# Designing a minibinder against the FhaB/CdiA-like TPS domain

A site built largely from β-strands poses a double problem: a partner has to satisfy exposed backbone hydrogen-bonding groups while fitting its side chains among polar and greasy neighbors. The target here is the filamentous haemagglutinin FhaB/tRNA nuclease CdiA-like TPS domain-containing protein from Enterobacterales. Every structure and effect on binding below is a computational judgment of a predicted interface, not a measurement.

Target sequence: MSQRSTPLTRATSYLLIYLTVVYPLHPAIAAGITPDNHQTQVQNQGNVPVVNIATPNEAGISHNTYQAFNVATQGAILNNATQTAQSQLAGQLNANPNLKGKAAELIINEVTGNGRSELQGQLEIVGNKANVMIANPNGITCDGCGFINTASATLTTGKPQFDKQGALEVLEVKQG

Starting binder, 74 residues: DNHFDVDKGTLVIIFKDGRIFTFFKDDDGSMALEYYDEDGNFIDEDFSSFDEAERFLSERGLDEVYEKIREHAQ

Each variant is made from, and compared with, the best design so far, called the template. Changes are always in the binder, and residues numbered above 74 are always the target's.

## F4T + V6W + E34Q + Y36V

On the binder's first strand, F4 pairs its backbone with target C142 and V6 with I140, and both side chains rest against L155. E34 and Y36 have no lasting target contact. The changes are predicted to be very damaging, and no reliable bound arrangement emerges. Shrinking one hydrophobic side chain while enlarging its neighbor may spoil the fit.

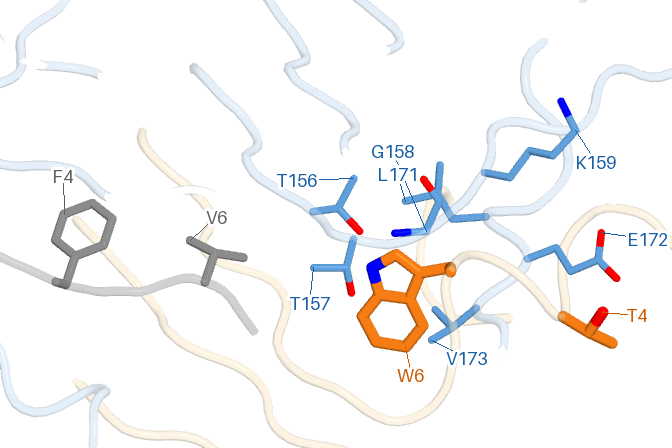
V6W and F4T overlaid on the earlier pose near target T156, T157 and L171, with old side chains gray, new ones orange and target residues blue. Only one of the repeated predictions is pictured each time, with dashes for its possible hydrogen bonds; the text counts only contacts that most of the models share.

## L11F + K68V + E71I

Second-strand L11 lies against target T154 and T156. On the second helix, K68 hydrogen-bonds to S152 and E71 pairs its backbone with L171. The calculation strongly disfavors this variant and cannot place it confidently. Crowding at position 11 or losing lysine's hydrogen bond could contribute.

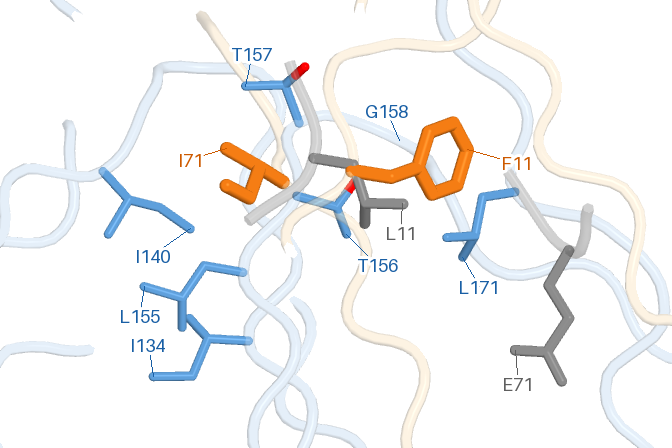
E71I and L11F overlaid on the earlier pose, near target L155, T156 and L171.

## L11Y + I13L + L33Q + D44Q

L11 contacts the two target threonines, I13 grazes A153, and L33 and D44 lack steady target partners. The modelled interaction gets much weaker, leaving the docking uncertain. Tyrosine, like phenylalanine, may be too bulky at position 11, although polar Q33 could also unsettle the fold.

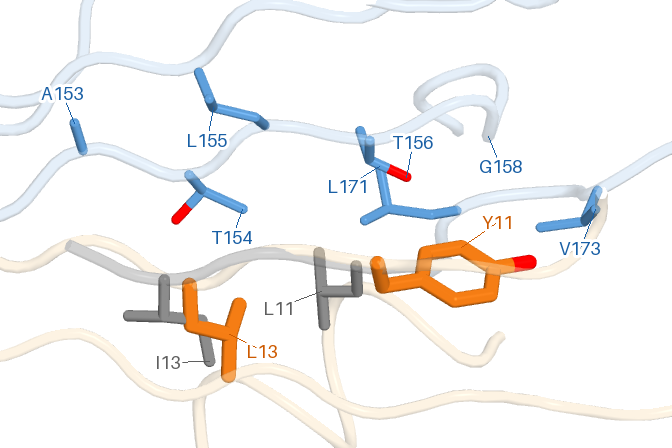
L11Y and I13L overlaid on the earlier pose, near target A153, T154 and T156.

## V6W + A32W + E71W

V6 nestles among target I140, L155 and T156, E71 bonds to the L171 backbone, and A32 makes no persistent contact. These tryptophans are predicted to diminish binding sharply. No dependable pose remains, perhaps because an indole cannot fit valine's space.

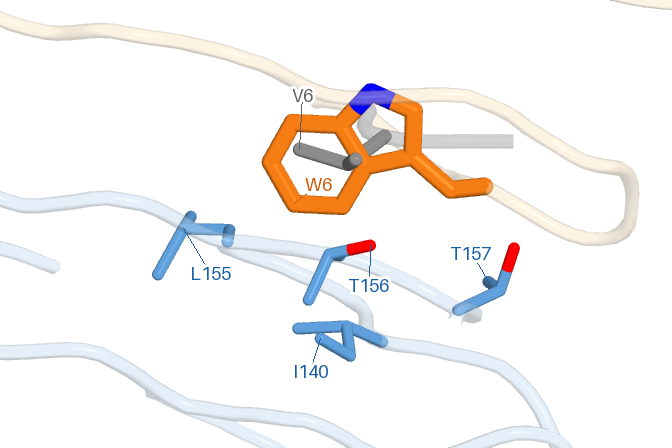
V6W beside target I140, L155 and T156.

## F4W + D44E + D46W

F4 presses against target C142 and L155, while fifth-strand D44 and D46 do not steadily engage the target. The set is heavily disfavored by the calculation, with no convincing placement. Aromatic character alone may not be enough at position 4, but the other changes cloud that inference.

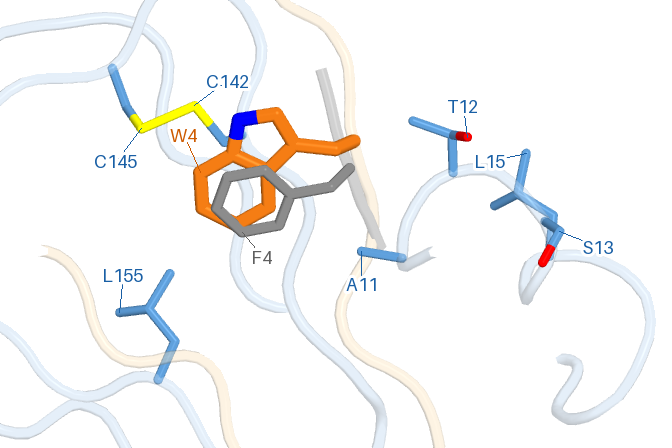
F4W beside target C142, C145 and L155.

## I14Y + D44F + D46W + Q74W

I14 meets target F147 and pairs with the A153 backbone. Terminal Q74 leans on V170, and the aspartates have no regular target partner. Predicted binding falls steeply, and the pose is unresolved. Tyrosine might crowd F147 and pry the paired strands apart.

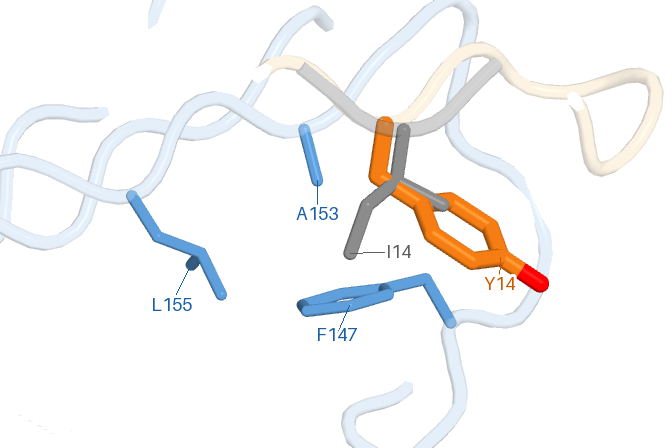
I14Y overlaid on the earlier pose, near target F147, A153 and L155.

## V6L + K8D + L11V

V6 sits against target I140, L155 and T156, loop residue K8 against Q175, and L11 against T154 and T156. The combination is predicted to be severely damaging and yields no trustworthy pose. Both strand changes stay hydrophobic, so shape may matter, though the charge reversal cannot be separated from them.

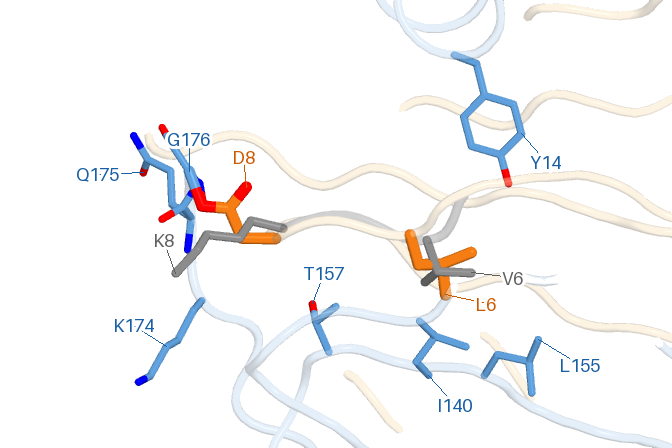
V6L and K8D near target I140, L155 and Q175.

## F15N + E34V + N41D + H72F

F15 rests on target S152, while helical H72 hydrogen-bonds to T156 and touches L171. E34 and N41 make no steady contact. The changes are predicted to boost binding, and all four enter the template.

F72 now lies against L171 and V173, while N15 only brushes A151 and S152. K8 gains contact with V173 and E71 with L168. K16 no longer sits near like-charged K129, and K68 loses its bond to S152. Better nonpolar packing and less repulsion are plausible reasons, but no single change can take the credit.

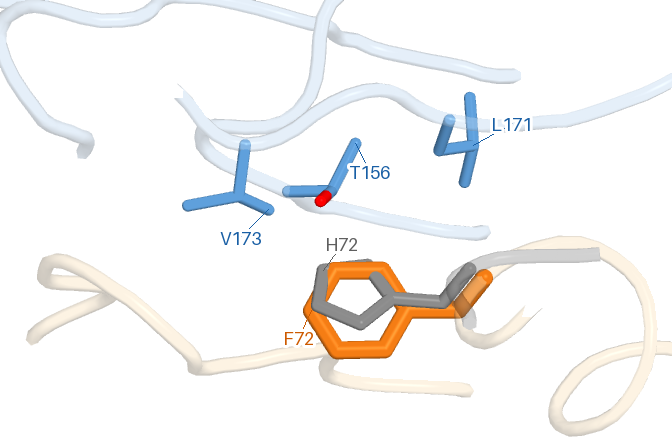
H72F beside target T156, L171 and V173.

## L11V + V12N + D28S + Q74R

In the new template, L11 touches target T154, V12 pairs with the L155 backbone and Q74 meets V170. D28 has no stable contact. The modelled interaction becomes far weaker, without a credible pose. Asparagine forms strands less readily than valine, which could loosen the pairing.

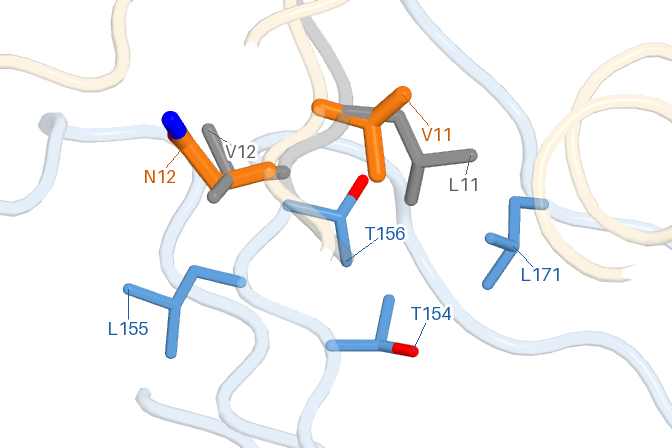
V12N and L11V beside target T154, L155 and T156.

## F4D + V6R + D27S

F4 and V6 cover the target's hydrophobic surface around I140, C142 and L155, and D27 skims Q175. This variant is predicted to diminish binding. It docks differently, with none of the new residues steadily touching the target, probably because charged groups are costly to bury on that surface.

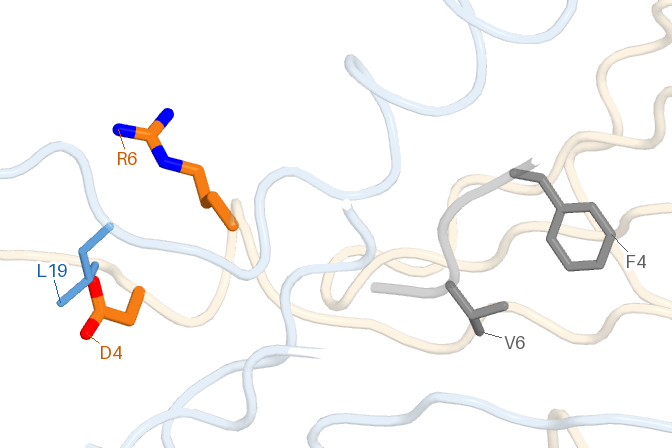
V6R and F4D with target L19, the old binder overlaid on the new pose.

## V6M + T10Q + E71V

V6 contacts target I140, L155 and T156, T10 lightly touches L155 through T157, and E71 engages L168 and L171. The calculation strongly disfavors the changes. Yet M6 keeps valine's contacts and adds a hydrogen bond with R116, while Q10 bonds to T157. V71 loses the L168 packing and L171 backbone bond, which may matter, but the contacts do not explain so large a drop.

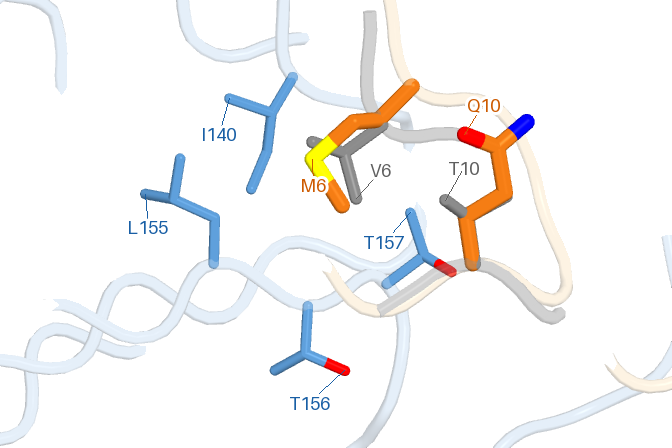
V6M and T10Q near target I140, L155 and T157, the old binder overlaid on the new pose.

## D1G + V6L + D7A + L11R

D7 forms a salt bridge with target R116, V6 lies by I140 and L155, L11 meets T154, and D1 grazes G144. The set is predicted to be highly damaging. L6 retains valine's contacts, but the binder shifts, R11 makes only glancing contact, and both D7's salt bridge and V12's backbone bond to L155 disappear. Those polar losses are a likely cost.

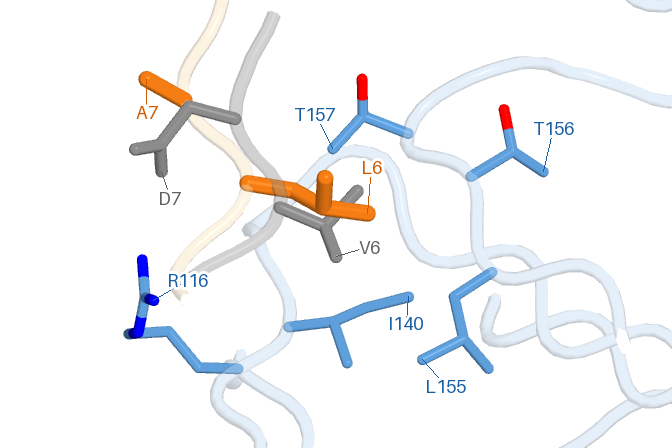
V6L and D7A near target R116, I140 and L155.

## K8P + N15F + K16F + F72H

K8 touches target V173, N15 brushes A151 and S152, K16 pairs with A151, and F72 covers L171 and V173. Modelled binding weakens greatly, and no pose is reliable. Two changes restore starting residues, while proline may distort the loop between the contacting strands.

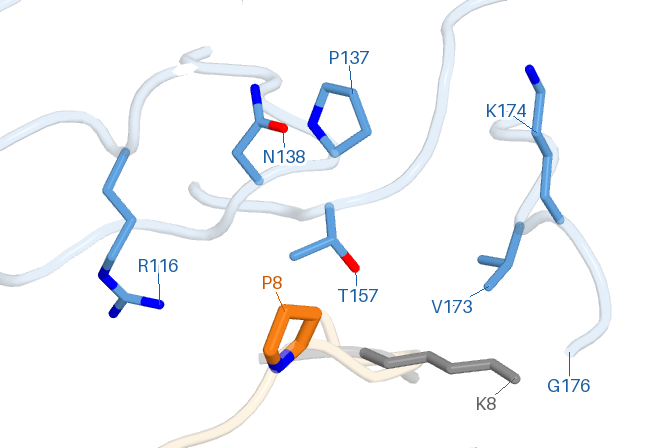
K8P overlaid on the earlier pose, near target R116, T157 and V173.

## H3N + K8D + V12L

H3 hydrogen-bonds to target D143, K8 rests on V173, and V12 pairs with the L155 backbone. This variant is favored by the calculation and becomes the template.

N3 and D8 make only light contact, and L12 settles against T154. The second strand slips by one residue, so L11 now pairs with L155, and G9's backbone bonds to T156 and T157. V6 gives up packing against I140 and T156. The new strand alignment may explain the gain, though which change drives it is unclear.

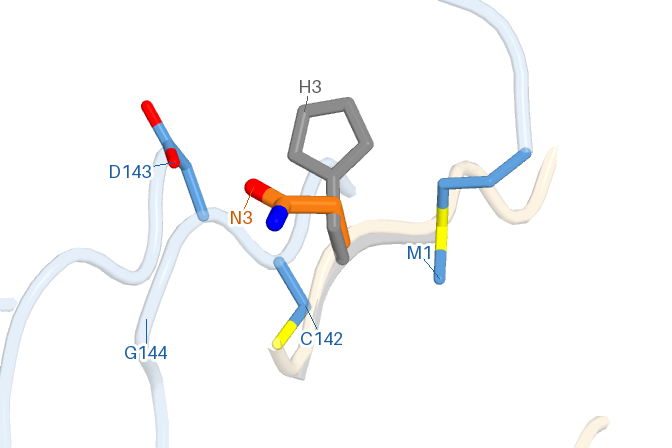
H3N beside target C142, D143 and G144.

## F4I + G9N + T10Q

F4 contacts target C142 and L155, G9 bonds to T156 and T157, and T10 both touches and hydrogen-bonds to T156. The changes are predicted to diminish binding drastically, leaving no well-defined complex. Isoleucine may cover less surface than the ring, and replacing G9 and T10 could disrupt their hydrogen bonds.

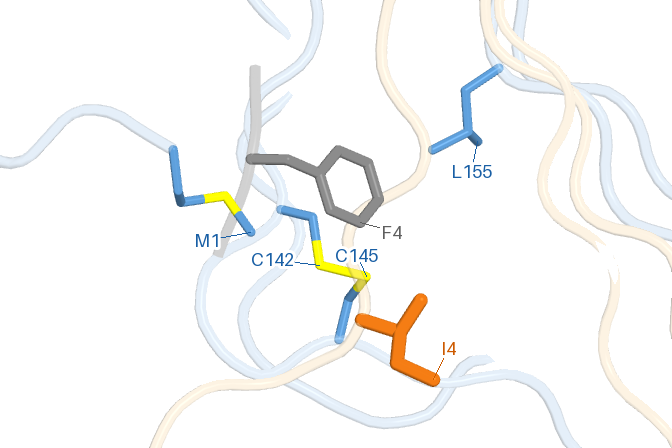
F4I overlaid on the earlier pose, near target C142, C145 and L155.

## D1S + L11V + F42Y

L11 pairs with target L155 through its backbone, while D1 and F42 lack steady contacts. The changes are predicted to be tolerated, with binding about level, and the template stays. V11 keeps the pairing, S1 grazes G144, Y42 stays uninvolved, and V6 regains packing against I140. Unlike in the earlier L11V variants, position 11 here works through its backbone, which may explain the tolerance.

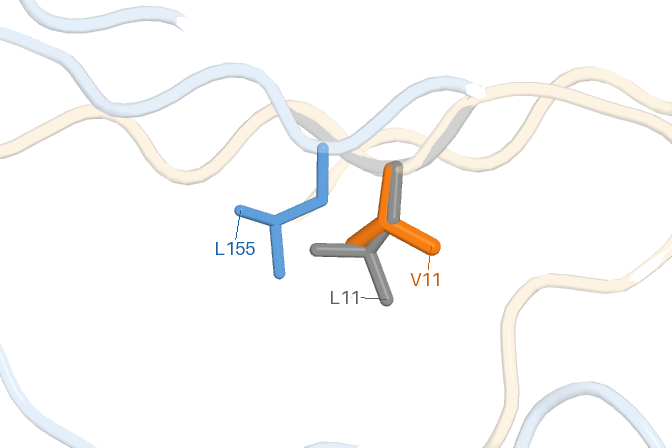
L11V beside target L155, the old binder overlaid on the new pose.

## The final design

The best design combines F15N + E34V + N41D + H72F with H3N + K8D + V12L. It has a confidently modelled interface and is predicted to bind far better than the start.

Final sequence: DNNFDVDDGTLLIINKDGRIFTFFKDDDGSMALVYYDEDGDFIDEDFSSFDEAERFLSERGLDEVYEKIREFAQ

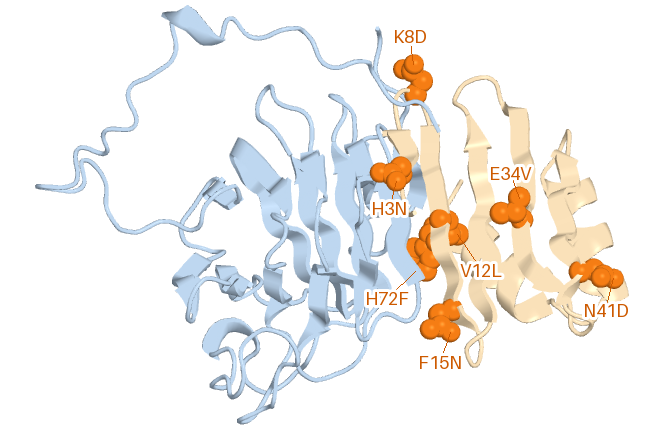
The final complex, with the target pale blue, the binder pale orange and changed side chains as orange spheres.

## What this target wants

The predictions favor two binder strands pairing with target backbone: N2, F4 and V6 with G144, C142 and I140, then G9, L11, I13 and N15 with T157, L155, A153 and A151. The favored design keeps phenylalanine at 4 and compact valine at 6 against L155, with acidic D5 and D7 facing R116. It has glycine at 9, threonine at 10 against T156, and leucine at 12 against T154. From the helix, hydrophobic F72 ends up against L106 and N131, and K68 hydrogen-bonds to N131.

Because changes always come in groups, these preferences are inferences. Leucine or valine appears acceptable at 11 in the final alignment. The calculations disfavor variants that replace F4, enlarge V6, remove D7's charge, or put an aromatic residue or arginine at 11.